Designing a minibinder against a bacterial histidine kinase

The target is a bacterial histidine kinase, possibly a single domain of it.

Target sequence: MKMRKILKRVLLIDDNEADNFIHKIFIQKHGGVEETVAVTSGQKALDYLSSNQTGSYPRPELIFLDINMPRMNGWEFLEEYKKLDDEQKGGVVVVMLTTSLNPDDKKMADGDGNVTEFMNKPLNIEKFQSVLEKYFPDRLD

Starting minibinder: MKKYKDMTKEEKYEESKREFKRGIPGYKEALKRIRKMGGISPEFIKEIIARIKSELKDLYNKVLRERKKLQ

The two are predicted to dock like this:
Amino acid sequence: MKMRKILKRVLLIDDNEADNFIHKIFIQKHGGVEETVAVTSGQKALDYLSSNQTGSYPRPELIFLDINMPRMNGWEFLEEYKKLDDEQKGGVVVVMLTTSLNPDDKKMADGDGNVTEFMNKPLNIEKFQSVLEKYFPDRLD
Amino acid sequence: MKKYKDMTKEEKYEESKREFKRGIPGYKEALKRIRKMGGISPEFIKEIIARIKSELKDLYNKVLRERKKLQ
């Protein structure tokens, strides 16, 4: 009926409010995530990731990152993300999302050490479950 | 653009109104795309519509709260 909470925190980074709502709805319907945080820009994501007001960083275990965003696109976000301290980044799975597969974007993703996987939008329950099975198998019963 | 904490009470009220106004077309577009995806049960669609109504109500209530702060 309800899934056990598998992840504490997932971060969605997408300037498109409809995409953020759609992905949040499917992740929430899946039930395996304690907290889903959605931000609408790369800068807001960096501000969130670098916040340590309680003495610890939020360190989402999984990030879904849109490529095509204004002002700071997904690749530009990744350049800034690489500059964060390990305490802000450690152990994070980063999945890049796109509306259409571009061979150049896939090649860049495969070559970037901070990008774990590259997937098409939309993220649905089945795609989210596949990410959990592939990258968090020890947490699944 | 401006951080929320740096806004005046009037600016917060205006921003809350913009958030509510922007929410309506965003939710309509999201629902349209979800319906096109296929394999979504009528029961899940009802859940999504209920969630949209709840979120719009929350945005509207935020507008009312920010307006009260101007009194």

All structures and binding effects described here are computed by a model, and none is measured.

Round 1. Mutating the binder's isoleucine 34 to valine decreases predicted affinity, and the starting sequence remains the working design. Both side chains, on helix 1, rest against target Ile22. Valine is one carbon smaller and probably fills this hydrophobic contact less completely.

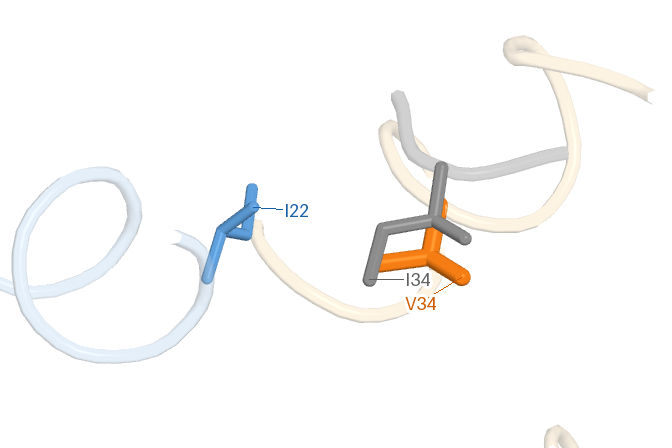
Isoleucine 34 to valine beside target Ile22, with the old side chain gray, the new one orange and the target's residues blue. In every panel, a dashed line is a polar contact in that particular model; the discussion ignores those that don't recur across predictions.

Round 2. With tyrosine 27 to asparagine and phenylalanine 44 to isoleucine, the binder is predicted to bind far worse, and both mutations are dropped. Tyr27 on helix 1 lies against target Phe21, while Phe44 on helix 2 meets target Ile25, Phe26 and Lys29. The variant has no reliable modelled placement. Losing either aromatic ring could be responsible.

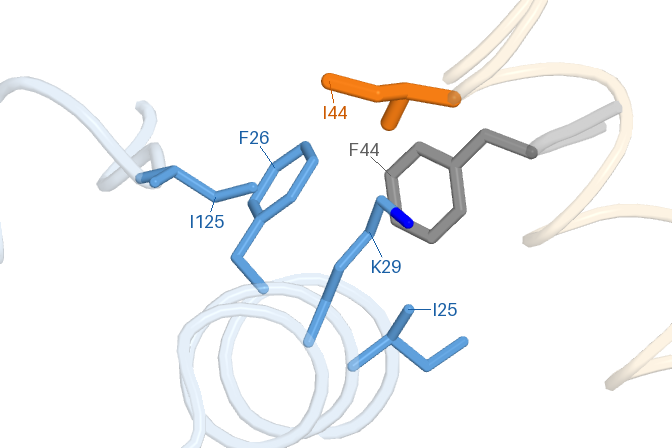
Phenylalanine 44 to isoleucine, with target Ile25, Phe26, Lys29 and Ile125.

Round 3. Glutamate 15 to aspartate brings a large increase in predicted affinity and enters the working design. Glu15, on helix 1, has no lasting contact with the target, whereas Asp15 forms a salt bridge with target Lys44. Binder Tyr4 also settles against target Asp47. The charge is unchanged, so the shorter, less flexible side chain presumably positions its carboxylate better.

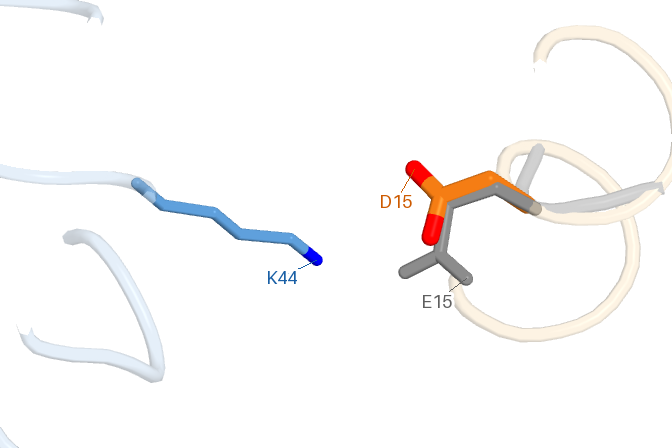
Glutamate 15 to aspartate near target Lys44, with the old binder laid onto the new pose.

Round 4. Isoleucine 34 to leucine scores level with the working design and is not adopted. Leucine keeps the contact with target Ile22 and reaches Phe26 as well, while binder Arg51 loses its hold on target Ile25. Together with the valine result, this suggests that side-chain volume matters more here than the position of the branch.

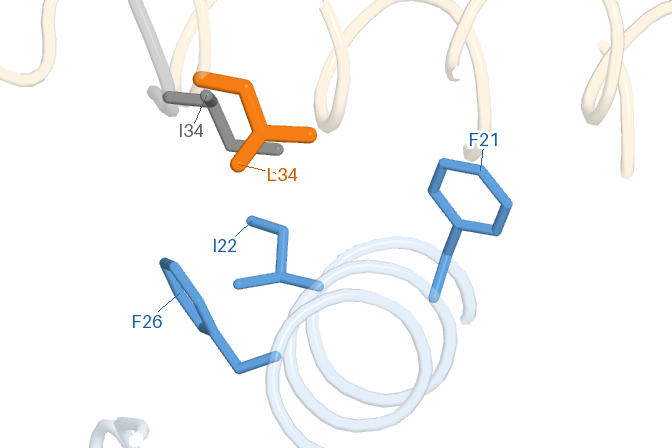
Isoleucine 34 to leucine, with target Phe21, Ile22 and Phe26.

Round 5. Glutamate 19 to aspartate, paired with alanine 30 to glutamate, scores far below the working design and is set aside. Both sites are on helix 1. Glu19 only grazes target Lys44, but Ala30 nestles among target Ala18, Phe21 and Ile22. The model cannot place the variant with confidence. A larger, charged group in that nonpolar hollow is the likelier cause, though it is not tested alone.

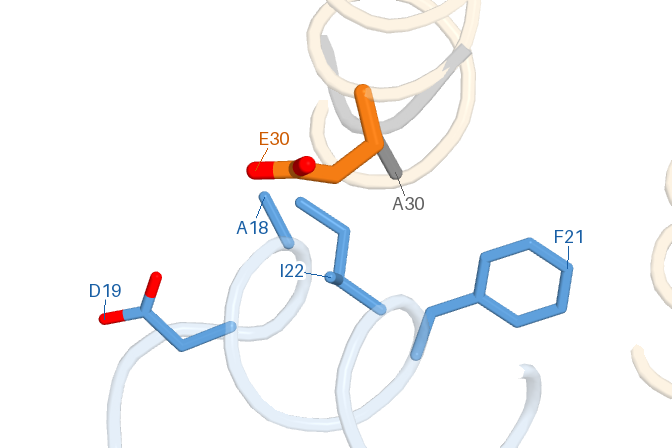
Alanine 30 to glutamate, laid onto the earlier design's pose, with target Ala18, Asp19, Phe21 and Ile22.

Round 6. Lysine 3 to arginine and glutamate 47 to aspartate leave predicted affinity about the same, and neither is kept. In the binder's N-terminal loop, Lys3 brushes target Gln43 and Asp47. Arg3 forms a salt bridge with that aspartate, hydrogen-bonds to Ser50 and touches Leu46. On helix 2, shortening binder Glu47 removes a faint contact with target Lys29. The effects may cancel, or both may be small.

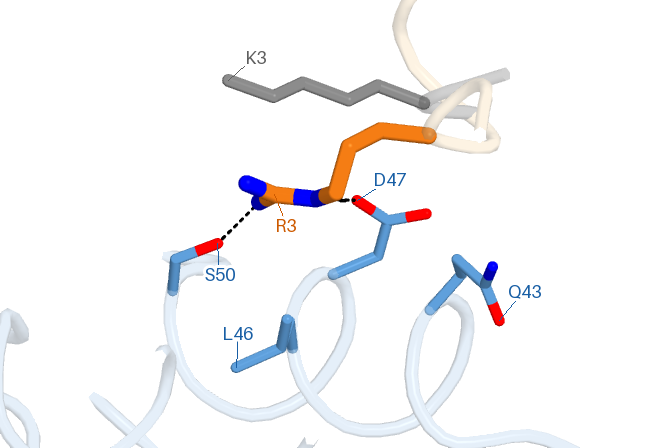
Lysine 3 to arginine, with target Gln43, Leu46, Asp47 and Ser50.

Round 7. Glycine 26 to methionine and alanine 30 to glutamine together cause a steep decrease in predicted affinity, and both are discarded. Gly26, on helix 1, lightly touches target Glu17 and Ala18, one turn from the hollow holding binder Ala30. No dependable pose emerges. Glutamine is uncharged, so crowding at either site is a plausible explanation.

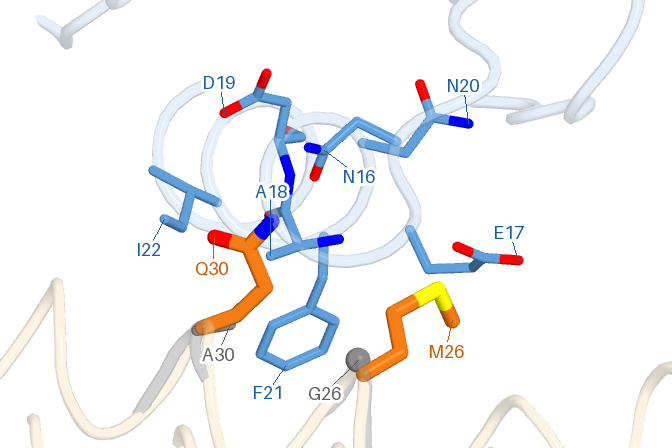
Alanine 30 to glutamine and glycine 26 to methionine, laid onto the earlier design's pose, with target residues Asn16 through Ile22.

Round 8. A variant with lysine 2 to leucine and glutamate 19 to leucine is predicted to bind much worse and goes no further. The original residues only skim target Gln43 and Lys44, respectively, and neither leucine finds a stable partner. Binder Ile40 gains contact with target Phe26, but the Asp15 salt bridge disappears, as do Tyr4's packing and backbone hydrogen bond with target Asp47. These marginal charged residues may help hold their neighbours on this polar patch.

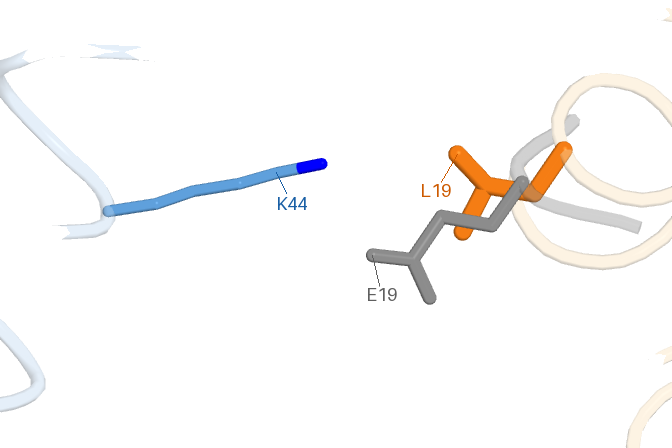
Glutamate 19 to leucine, with target Lys44.

Round 9. Predicted affinity decreases sharply with phenylalanine 44 to asparagine and isoleucine 52 to tryptophan, so the working design stands. These helix 2 residues cover target Ile25 and Lys29, and target Phe21, respectively. The variant's position is uncertain. Asparagine gives up hydrophobic surface and tryptophan may be too bulky, but their effects cannot be separated.

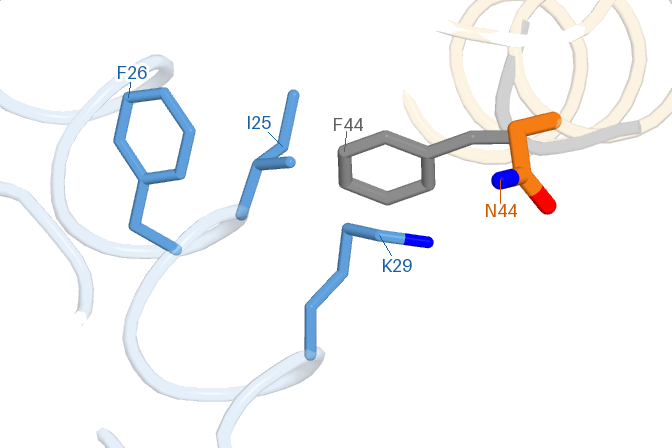
Phenylalanine 44 to asparagine, with target Ile25, Phe26 and Lys29.

Round 10. Alanine 30 to valine with glutamate 55 to alanine scores far below the working design, and the pair is dropped. Glu55, on helix 2, leans on target Phe21 and forms a salt bridge with Lys24, a bond alanine cannot make. The model again finds no convincing pose. Even nonpolar valine may overfill the Ala30 site, although the missing glutamate could also account for the result.

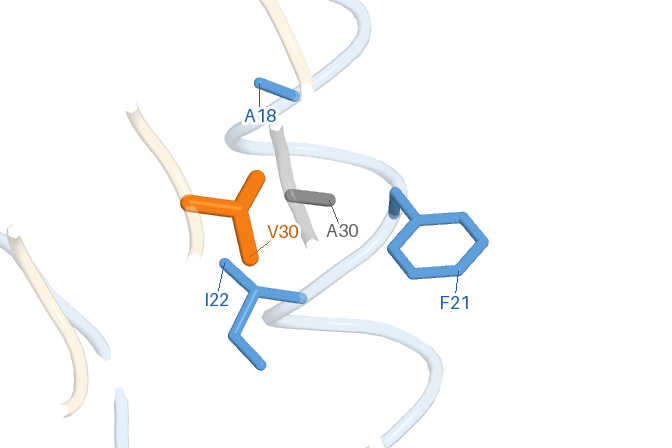
Alanine 30 to valine, with target Ala18, Phe21 and Ile22.

Round 11. Combining aspartate 15 to tryptophan with glutamate 47 to aspartate greatly decreases predicted affinity, and neither is retained. The variant cannot be placed reliably. Tryptophan removes the carboxylate that pairs with target Lys44, whereas binder Glu47 has only a faint contact with target Lys29 to lose. Since the same mutation at 47 was tolerated in round 6, position 15 is the stronger suspect.

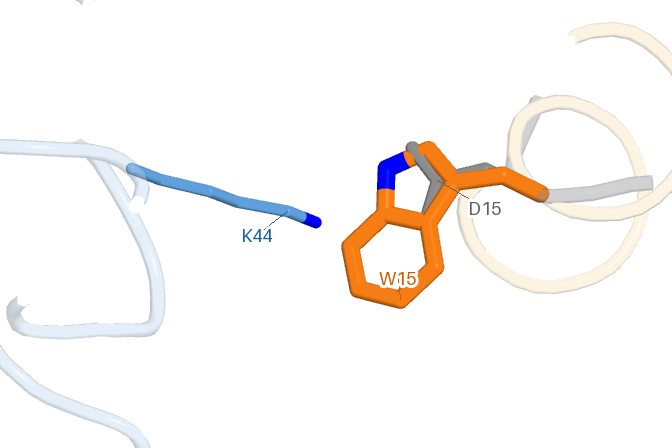
Aspartate 15 to tryptophan, laid onto the earlier design's pose, with target Lys44.

Round 12. With tyrosine 4 to lysine and arginine 33 to lysine, the binder is predicted to bind worse, and the working design is unchanged. On helix 1, Lys33 preserves arginine's salt bridge with target Asp19 and its contact with Ile22. Lys4, however, loses tyrosine's grip on target Asp47. The salt bridges from binder Asp15 and Glu55 also vanish, as does Ile48's contact with target Phe21, while binder Met37 and Ile40 gain contacts with target Pro122 and Phe26. The pattern suggests a shifted binder, perhaps because Tyr4 no longer steadies it.

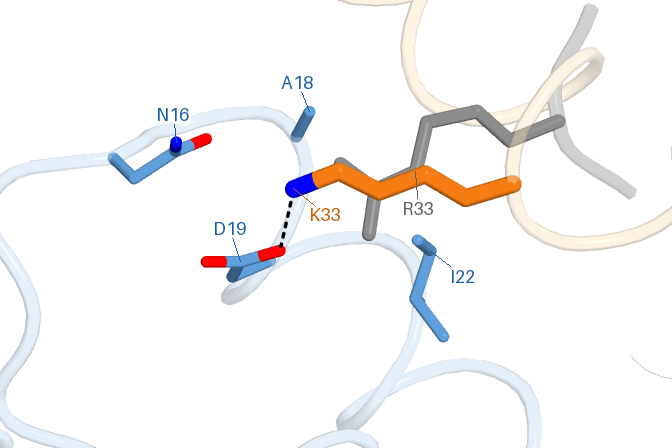
Arginine 33 to lysine, with target Asn16, Ala18, Asp19 and Ile22.

Round 13. Glycine 26 to alanine and arginine 51 to glutamine increase predicted affinity, and both join the working design. Alanine turns a glancing touch into packing against target Glu17, and generally stabilizes a helix better than glycine does. On helix 2, Gln51 keeps arginine's hydrogen bond to target Gln28 and contact with Ile25, and adds Phe21. Either mutation could supply the gain, which comes despite binder Tyr4 no longer packing on target Asp47.

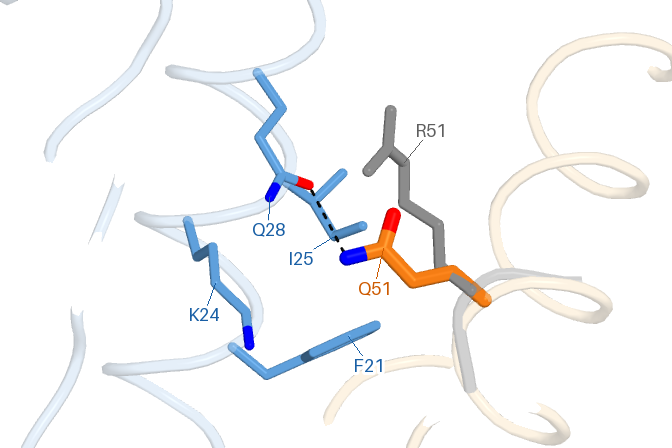
Arginine 51 to glutamine, with target Phe21, Lys24, Ile25 and Gln28.

Round 14. Alanine 26 to tyrosine plus methionine 37 to isoleucine scores well below the working design, a large loss, and is discarded. Ala26 sits against target Glu17, and Met37, also on helix 1, against target Phe26. No trustworthy pose remains. Tyrosine may be too large, as methionine may have been at 26, or the branched isoleucine may fit poorly at 37.

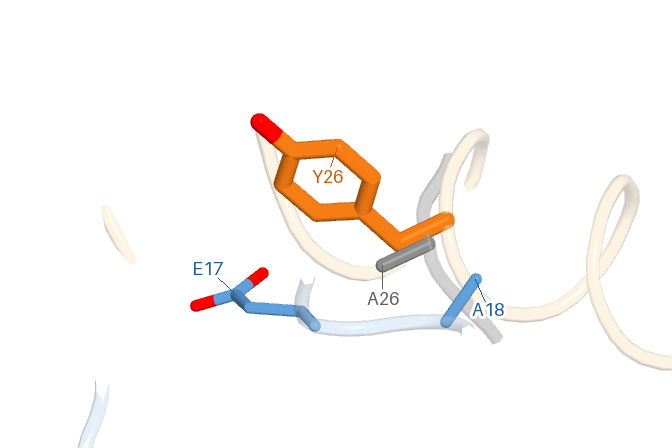
Alanine 26 to tyrosine, with target Glu17 and Ala18.

Round 15. Methionine 1 to glutamate together with tyrosine 27 to arginine scores above the working design and replaces it. Met1 touches target Gln43 and Met72. Glu1 keeps Gln43 and adds a hydrogen bond to Ser41 and a salt bridge with Arg71. Arg27 still lies against target Phe21, though its positive charge comes close to Lys24. Binder Tyr4 regains its packing on target Asp47, and Gln51 loses target Phe21. The new polar bonds offer the readiest explanation, but neither mutation is isolated.

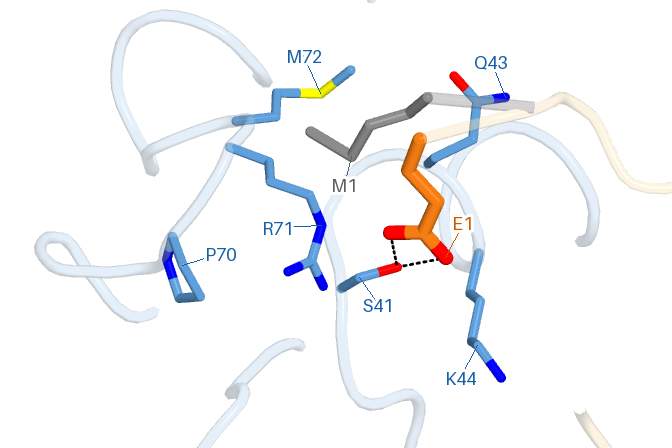
Methionine 1 to glutamate, with target Ser41, Gln43, Lys44, Pro70, Arg71 and Met72.

Round 16. Arginine 33 to histidine and glutamine 51 to histidine yield a binder predicted to bind far worse, and both are dropped. His33 stays against target Ile22 but lacks the salt bridge with Asp19. His51 touches target Phe21 and Ile25 but forfeits the hydrogen bond to Gln28. Binder Arg27 no longer approaches target Lys24. Either lost bond, or the fit of the rigid rings, might explain the decrease.

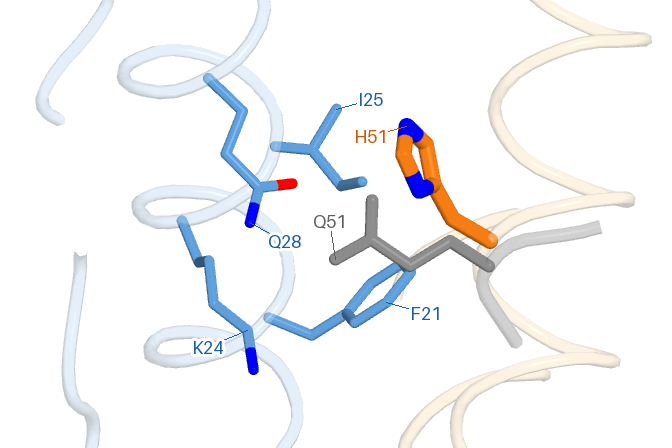
Glutamine 51 to histidine, with target Phe21, Lys24, Ile25 and Gln28.

Round 17. Arginine 33 to glutamine alone makes no appreciable difference to predicted affinity, and arginine stays. Gln33 retains the contact with target Ile22 without the salt bridge to Asp19. That bridge therefore seems dispensable, which points to position 51, or to histidine's shape at 33, as the trouble in round 16.

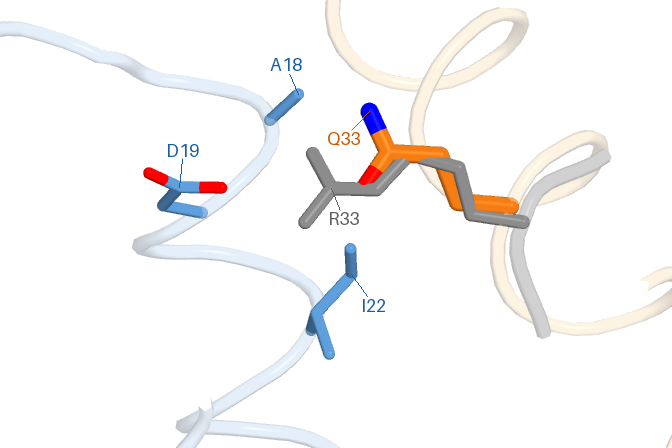
Arginine 33 to glutamine, with target Ala18, Asp19 and Ile22.

The best design is that of round 15, which is predicted to bind far better than the start. It carries Glu1, Asp15, Ala26, Arg27 and Gln51, and its interface is modelled with confidence.

Final sequence: EKKYKDMTKEEKYEDSKREFKRGIPARKEALKRIRKMGGISPEFIKEIIAQIKSELKDLYNKVLRERKKLQ

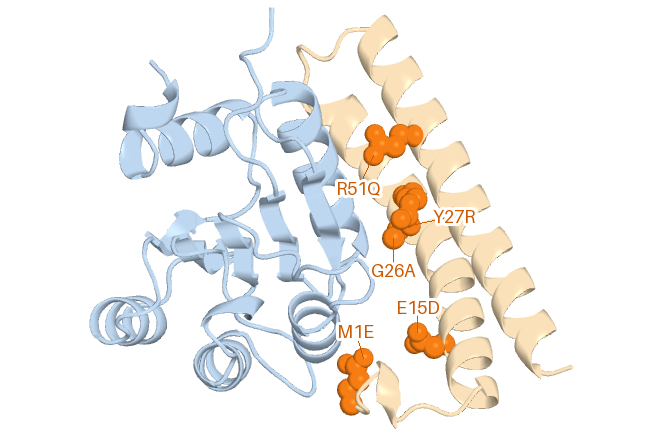
The whole final complex, with the target pale blue, the binder pale orange and the side chains that differ from the start as orange spheres.

The predictions favor a binder that covers the target's hydrophobic Phe21, Ile22, Ile25 and Phe26 with closely fitting side chains. Binder position 34 prefers isoleucine or leucine to valine, with Met37, Ile40, Phe44, Ile48 and Ile52 extending the nonpolar surface. Alanine suits positions 26 and 30. Every variant with something larger at either site, or without Phe44, fares far worse, although each carries a second mutation.

Around this core, the predictions favor well-placed polar groups. The clearest is binder Asp15 opposite target Lys44. Less direct evidence supports Glu1 near target Arg71, Tyr4 against target Asp47, a hydrogen-bonding residue at 51 for target Gln28, and Glu55 near target Lys24. Position 33 accepts arginine or glutamine against target Ile22 and appears not to need a charge. The changes to avoid are added bulk where helix 1 lies closest to the target, loss of the ring at 44, and hydrophobic replacements for the charged residues facing target Gln43 and Lys44.